The starting design was a 125-residue nanobody set against a Tram-like protein from an unclassified Campylobacter. The effects described here are likely but unverified, since structures and outcomes alike were computed rather than measured. Numbering is sequential along each chain, with no antibody scheme.

Target: MNTLNKGINMLNFTNMNYIDLKAFTKKKTIFCALNSNAFCMSYEGKNRFLQKDGLALLSLQEELYKTFNLKQKLRYFFIKNALCSKAKTILEEKGFICSYVI

Starting design: QVQLVESGGGSVQAGGSLRLSCAASGNIRSLFAMGWFRQGPGKEREGVASILTGDGSTYYTDSVKGRFTISQDNAKNTIYLQMNSLKPEDTAMYFCAGMRPPSGSLRSGLPYFYWGRGTQVTVSS

Computed backbone of the complex, before any changes:
């Protein structure tokens, strides 16, 4: 199950905007976009996404929510490359929907 | 480039029915989903219903569940919205939309939406 369109309700994805992450992380492999309905993050790196990367992503997400007073309850994590099962588990436990990006 | 043209709007009394159509043309194979949005007087545009063009999965906003049905033809170039048990609060300009997901990732871009011009639906009490 690897397509972006699986489980995607287009009603939640209108008028998405990027968040500039320069003030929050030096990593160039993380992207973030959101609208009033959904908060989306992606990992664009080549390396396997490990549990430590998941913990760092959750910390970043919490910082962004606090800084911008975000309220979105729908959270998505998109990834092209290997996502380790421990990383997937901790993200899903915090409410992320993890999906392979095509 | 994709073009979307709505039809089927009009005036109807509460409890009545209308069927909207949206014909797509152009590079329609780039669309992963099509759907309906509406904008009522003094309100922001809101989603109504959507359908994934590939597998036909449907989604509805809560206020229309059980009353509205989205569907697509076999060629997947036209979608419909069957609106039953219409209420005055359904009065709105109805817009067809098609979504092209970003190619590959958020790095490559955001979901892109094509919009029709809209068709007016007016429900009188």
């Amino acid at each position: 199950m690897n397509t972006l369109n699986k489980g995607i309700n287009m009603l939640n994805f209108t008028n998405m905007n990027y968040i500039d992450l320069k003030a929050f992380t030096k990593k160039k492999t993380i992207f973030c976009a959101l609208n009033s309905n959904a908060f989306c993050m992606s990992y664009e790196g080549k390396n396997r996404f490990l549990q430590k990367d998941g913990l760092a992503l959750l910390s970043l997400q919490e910082e962004l929510y606090k800084t911008f007073n975000l309220k979105q309850k729908l959270r998505y994590f998109f990834i092209k490359n290997a996502l380790c099962s421990k990383a997937k588990t901790i993200l899903e436990e915090k409410g992320f929907i993890c999906s392979y990006v095509i | 480039q994709v073009q979307l043209v709505e039809s089927g709007g009009g005036s109807v009394q509460a409890g009545g029915s209308l069927r909207l159509s949206c014909a797509a043309s152009g590079n329609i194979r780039s669309l992963f989903a099509m759907g309906w949005f509406r904008q009522g007087p003094g309100k922001e545009r809101e989603g109504v219903a959507s359908i994934l063009t590939g597998d036909g999965s449907t989604y509805y906003t809560d206020s229309v569940k059980g009353r509205f049905t989205i569907s697509q033809d076999n060629a997947k170039n036209t979608i419909y919205l069957q609106m039953n048990s219409l209420k005055p609060e359904d009065t709105a300009m109805y817009f067809c939309a098609g979504m092209r997901p970003p190619s590959g990732s958020l790095r490559s871009g955001l979901p892109y939406f094509y919009w029709g011009r809209g068709t007016q639906v007016t429900v009188s009490s």

The nanobody gripped two patches. Its A33, F37, S50, M99 and F113 gathered around the target's helical M10 and L11, with Y59 on target I8 and N9. Farther along CDR3, L106 lay across the target's strand residues F31, C40, M41, S42 and F78, while S105 hydrogen-bonded to target E44.

Round 1 made F32->Y and A33->G in CDR1. Given these edits, the binder was predicted to bind the target better, and this became the incumbent. F32 had rested on target N5, whereas Y32 only brushed L4, N5 and I8, and G33 kept little of the alanine's contact with target M10. Lighter contacts don't explain a gain, and neither edit can be credited alone.

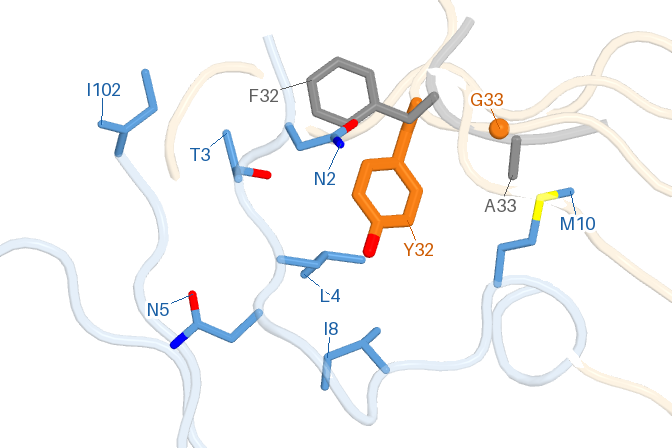
F32->Y and A33->G near target L4, N5, I8 and M10, with old side chains gray, new ones orange and target residues blue. Dashes in these pictures mark polar contacts in a single prediction; the text goes by what most predictions agree on, which may be fewer bonds.

Round 2 tried R29->S and L31->F in CDR1 with L52->D in CDR2. Predicted binding after these edits was weaker, so the incumbent stayed. Positions 29 and 31 had no steady contact before or after, while D52 gained a hydrogen bond to the backbone of target I8. But the pose shifted, and S105 and L106 lost their bonds to target E44 and Y18, perhaps outweighing the new one.

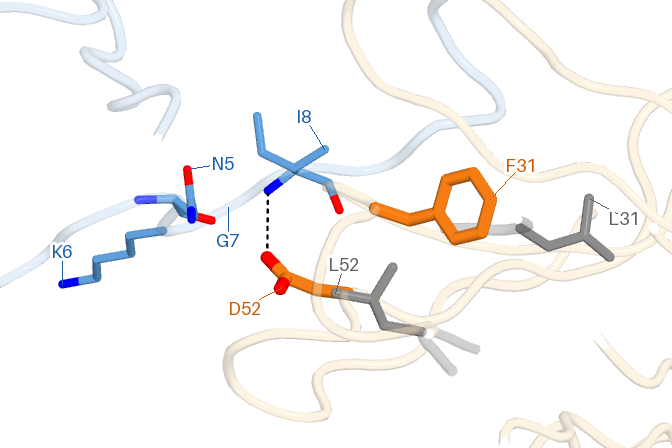
L52->D and L31->F beside target N5, K6, G7 and I8.

Round 3 combined Y59->R in CDR2 with G109->I and L110->I in CDR3. The predicted effect was much weaker binding, with no reliable pose. Y59 had lain on target N9 and L11, G109's backbone had bonded to target Y18, and L110 had covered target M16, N17 and Y18. Isoleucine branches close to the backbone, so it may have strained the loop, though the arginine could also be responsible.

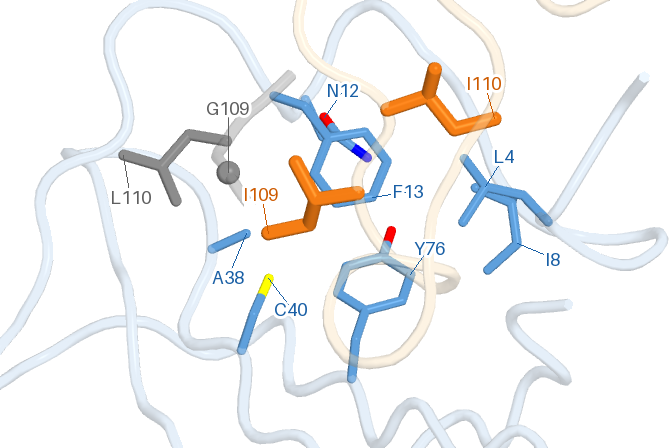
L110->I and G109->I laid onto the earlier pose, with target I8, F13, C40 and Y76.

Round 4 made R29->S, L52->D and, in CDR3, P101->L. Basically, these edits pushed predicted binding upward, giving a new incumbent. S29 and D52 made no steady contact, but L101 reached the target's F78 and V101, a hydrophobic strand surface the proline had left alone. The pose shifted: Y32 bonded to the backbone of target I102, R107 settled on target Y18 and S108 on target F31, while S105 and L106 lost their bonds to E44 and Y18. The leucine is the plausible driver, although this variant also lacked round 2's L31->F.

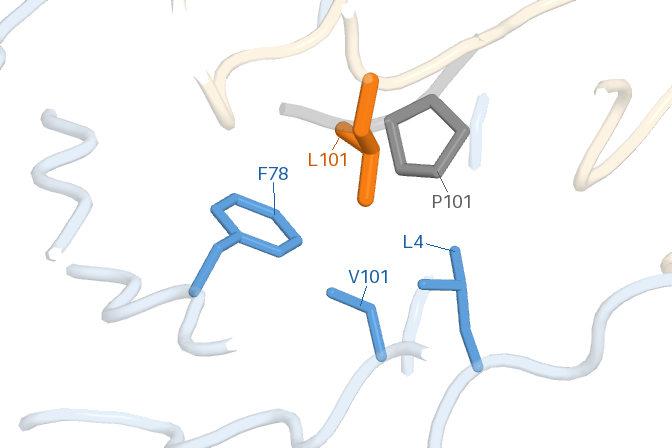
P101->L with target L4, F78 and V101, the old binder laid onto the new pose.

Round 5 tried L31->F and G33->A in CDR1 with Y112->Q in CDR3. With these edits, the modelled complex seemed more loosely bound. Position 31 still had no steady contact, A33 regained target M10, and Q112 lost the tyrosine's light touch on target Y18. L106 returned to its starting contacts, while Y32, R107 and S108 gave up those they had just gained.

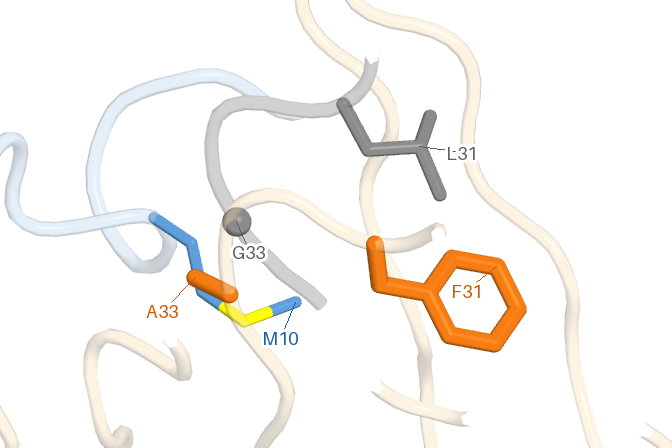
G33->A and L31->F, shown with target M10.

Round 6 made just G33->A and Y112->Q. Given this pair, the binder was expected to bind far worse. A33 again sat on target M10, and Q112 had no steady partner. The pose slid toward the starting arrangement, costing Y32 its bond to target I102 and L101 its contact with target V101. Fuller contact with M10 apparently could not compensate.

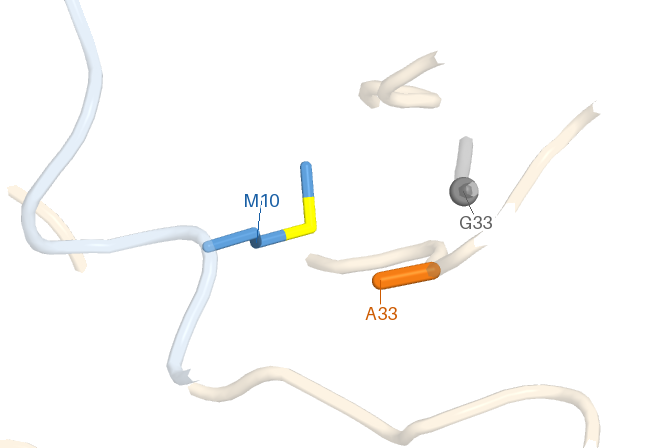
G33->A next to target M10.

Round 7 combined Y59->F with Y112->P and F113->S in CDR3. Computed binding afterward was much weaker, and no dependable pose emerged. Y59 had rested on target I8 and N9, Y112 had grazed Y18, and F113 had covered target M10, F13 and T14. Serine cannot fill an aromatic ring's place, and proline restricts the backbone, so either could have mattered more than Y59's lost hydroxyl.

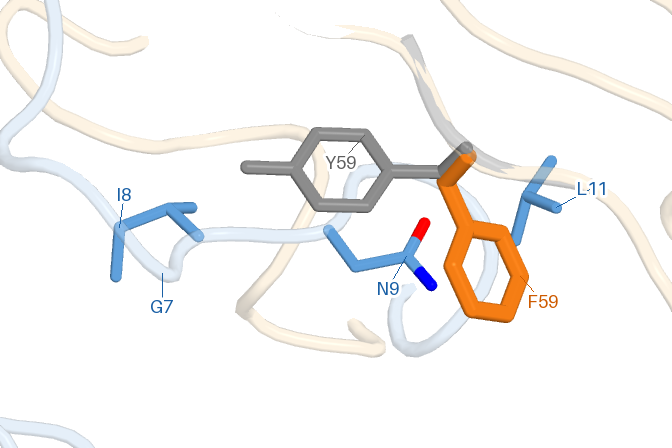
Y59->F laid onto the earlier pose, near target G7, I8, N9 and L11.

Round 8 made R107->Y and Y112->H in CDR3. The expected effect was that binding got weaker. Both old side chains had touched target Y18, the arginine more substantially, whereas Y107 only grazed target K80 and H112 found no steady partner. G109 gained a backbone bond to target E44, and Y59 came off target I8. Uncovering the Y18 ring may have been the main cost.

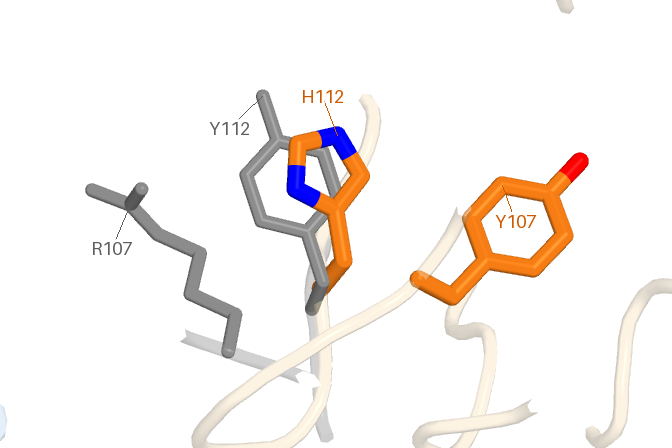
R107->Y and Y112->H, the old binder laid onto the new pose, with no target residue close enough to draw.

Round 9 tried Y32->E, Y59->N and F113->W. Basically, these pushed predicted binding sharply downward and left no trustworthy pose. Y32 had lain on target N2 and V101 while bonding to I102, Y59 on target I8 and N9, and F113 on target M10, F13 and T14. Two rings gave way to smaller polar groups and another grew bulkier, so several footholds were probably disturbed together.

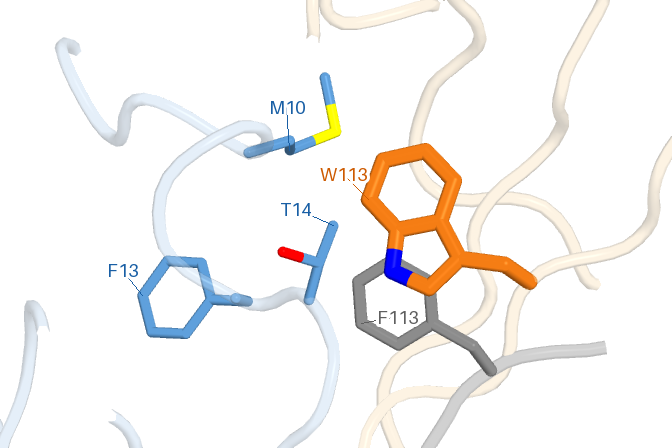
F113->W against target M10, F13 and T14.

Round 10 paired L31->F with Y112->Q. With this pair, the modelled complex seemed far more loosely bound. Neither new side chain held the target, and Y32, R107 and S108 again lost their contacts with target I102, Y18 and F31 as the pose shifted. Y112->Q was common to rounds 5, 6 and 10, suggesting that the tyrosine supported the loop despite its faint contact. It was never tested alone, and the contacts don't explain why round 5's triple suffered less than either pair.

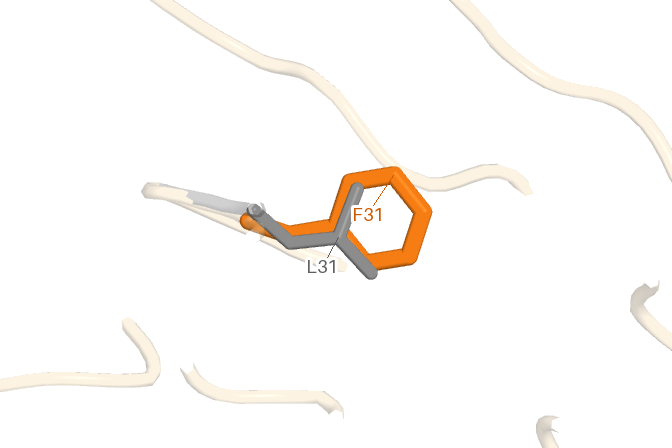
L31->F, the old binder laid onto the new pose, with no target residue within drawing range.

Round 11 made S30->L in CDR1, S50->N in CDR2 and A97->E at the base of CDR3. Given these, the binder was predicted to bind far worse, and it docked differently. Position 30 stayed out of contact. S50 had sat on target M10 and L11, and A97 had grazed M10, but N50 now met target I97 and E97 bonded to target Y76 and Y100. Larger polar side chains probably did not fit against the hydrophobic helix.

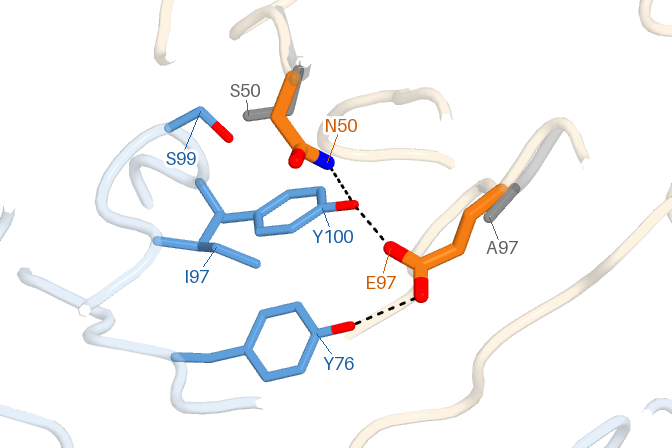
S50->N and A97->E with target Y76, I97 and Y100, the old binder laid onto the new pose.

Round 12 tried Y32->F, D52->A and, in CDR3, S108->D. Predicted binding after these edits was much weaker. F32 lay on target F78 and V101 but lacked the tyrosine's bond to I102, and A52 merely brushed target I8. D108 lost both the serine's contact with target F31 and its backbone bond to S42, and L110 came off target F31, C32 and C40 as the pose shifted. A negative charge plausibly sat badly near the target's E44, though the missing tyrosine hydroxyl could matter too.

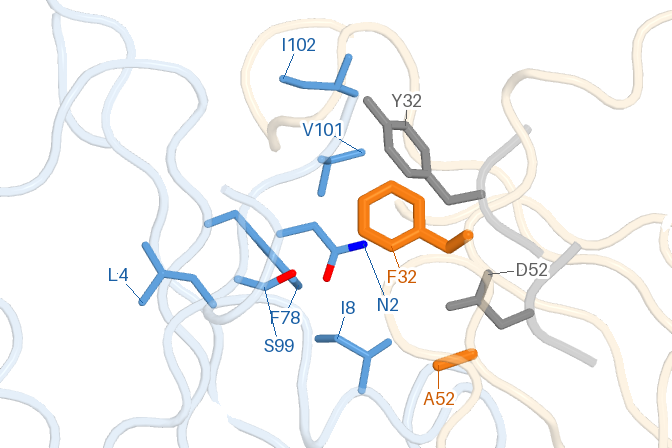
Y32->F and D52->A among target L4, I8, F78, V101 and I102.

Round 13 combined G54->L in CDR2 with L101->E and S105->D in CDR3. The computed effect was far weaker binding, without a reliable pose. G54 had skimmed target M1 and N2, and S105 target F31, while L101 had rested on target F78 and V101. Burying a carboxylate on that greasy surface would be costly, and leucine may have crowded the target's N-terminus.

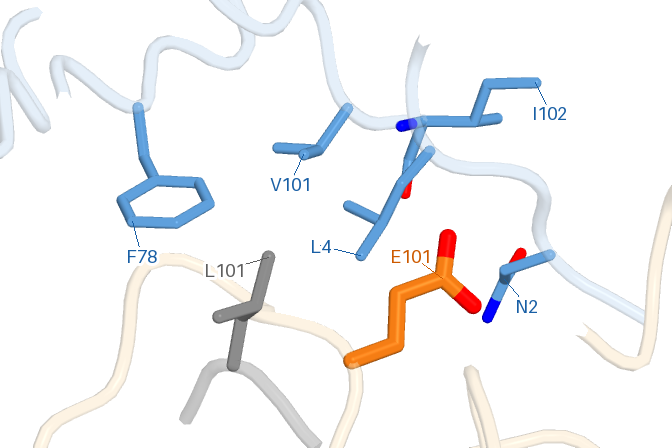
L101->E laid onto the earlier pose, near target L4, F78 and V101.

Round 14 made Y32->P, S50->E and G54->D. Basically, they pushed predicted binding a long way downward, and no convincing pose remained. Proline could not reproduce Y32's reach to target N2, V101 and I102. Glutamate put a charge where S50 had met target M10 and L11, and aspartate added bulk where G54 had skimmed target M1 and N2. Any of these could have been enough.

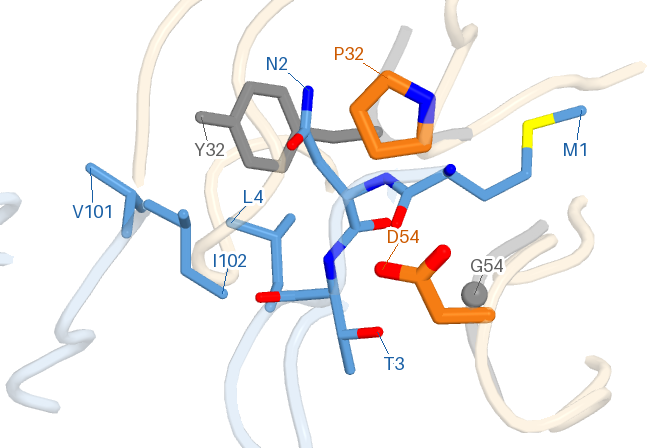
Y32->P and G54->D laid onto the earlier pose, with target M1, N2, V101 and I102.

Round 15 tried Y32->H, Y112->V and F113->L. With these edits, the modelled complex seemed much more loosely bound. H32 only grazed target T3, giving up V101 and the I102 bond, V112 lost target Y18, and L113 was left just brushing target M10, F13 and T14. R107 and S108 lost their holds as well. The smaller side chains apparently fell short of the surfaces the larger rings had reached.

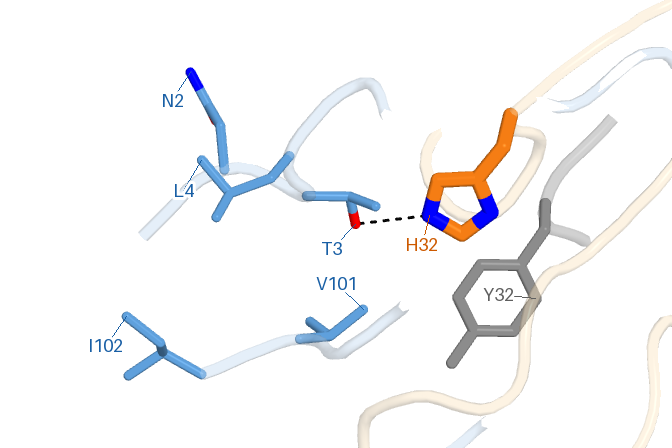
Y32->H beside target N2, T3, V101 and I102.

Round 16 made S30->V, L101->F and S105->P. Given these edits, the binder was predicted to bind better, and the variant became the incumbent. F101 kept the leucine's contacts with target F78 and V101, and added target L4 and a backbone bond to K80. V30 newly grazed target N2, while P105 touched target F31 as lightly as the serine had. The broader ring is the most visible explanation, though proline may also have stiffened the loop.

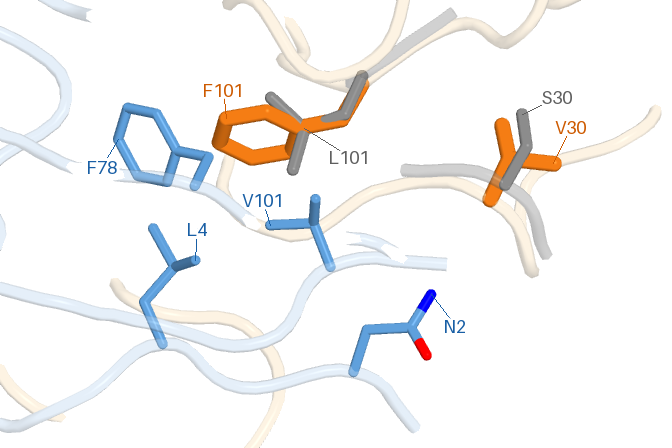
L101->F and S30->V with target N2, L4, F78 and V101.

Round 17 tried F101->M, R107->Y and S108->L. Computed binding after these edits was much weaker. M101 still met target L4, F78 and V101 but lost the K80 bond, and Y107 only skimmed target Y18. L108 lay on target Y18 and F31 and kept the backbone bond to S42, but could not replace the serine's hydrogen bond to E44. P111 also lost its backbone bond to target Y18, so hydrophobic contact alone seems to have been insufficient.

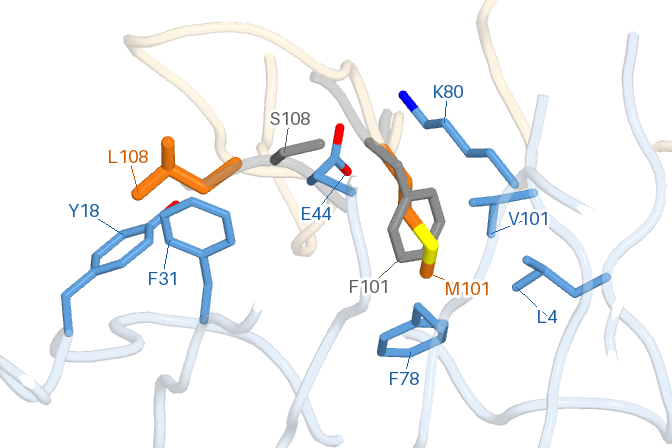
F101->M and S108->L among target L4, Y18, F31, E44, F78 and K80.

The overall best was the round 16 design, predicted to bind far better than the start and modelled with a confident interface. It carried R29->S, S30->V, F32->Y, A33->G, L52->D, P101->F and S105->P.

Final design: QVQLVESGGGSVQAGGSLRLSCAASGNISVLYGMGWFRQGPGKEREGVASIDTGDGSTYYTDSVKGRFTISQDNAKNTIYLQMNSLKPEDTAMYFCAGMRFPSGPLRSGLPYFYWGRGTQVTVSS

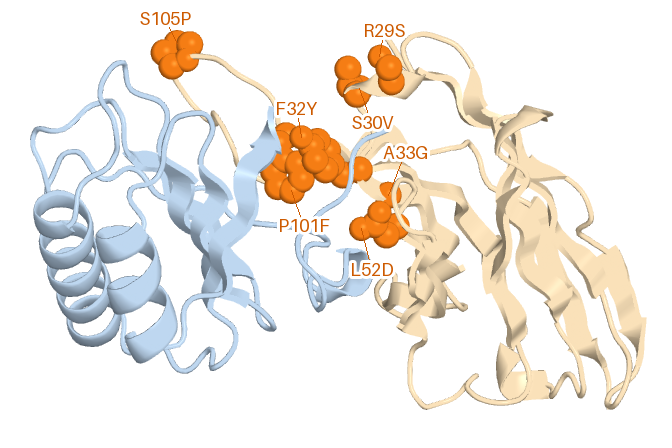
The whole final complex, target pale blue and binder pale orange, with side chains that differ from the start as orange spheres.

The predictions favor a binder that covers this target's hydrophobic surfaces and hydrogen-bonds around their edges. The target's L4, F78 and V101 suited a large nonpolar side chain at binder position 101, with phenylalanine in the best design. Tyrosine at 32 bridged the target's N-terminus and I102, and binder S29, L31, D52 and G54 bonded along that N-terminus. Around target M10 and L11, the predictions favor keeping F37, M99 and F113, with Y59 on neighboring N9 and small residues at 33, 50 and 97.

On the strands around target F31, C40 and S42, they favor L110 for cover and a small hydrogen-bonding serine at 108 for E44. Near target Y18 they favor R107, P111 and even the lightly touching Y112. They disfavor acidic side chains at binder 50, 97, 101 and 108, added bulk at 54, and replacing the rings at 32, 59, 112 and 113. Since every edit came in a group, these preferences remain inferences from combinations.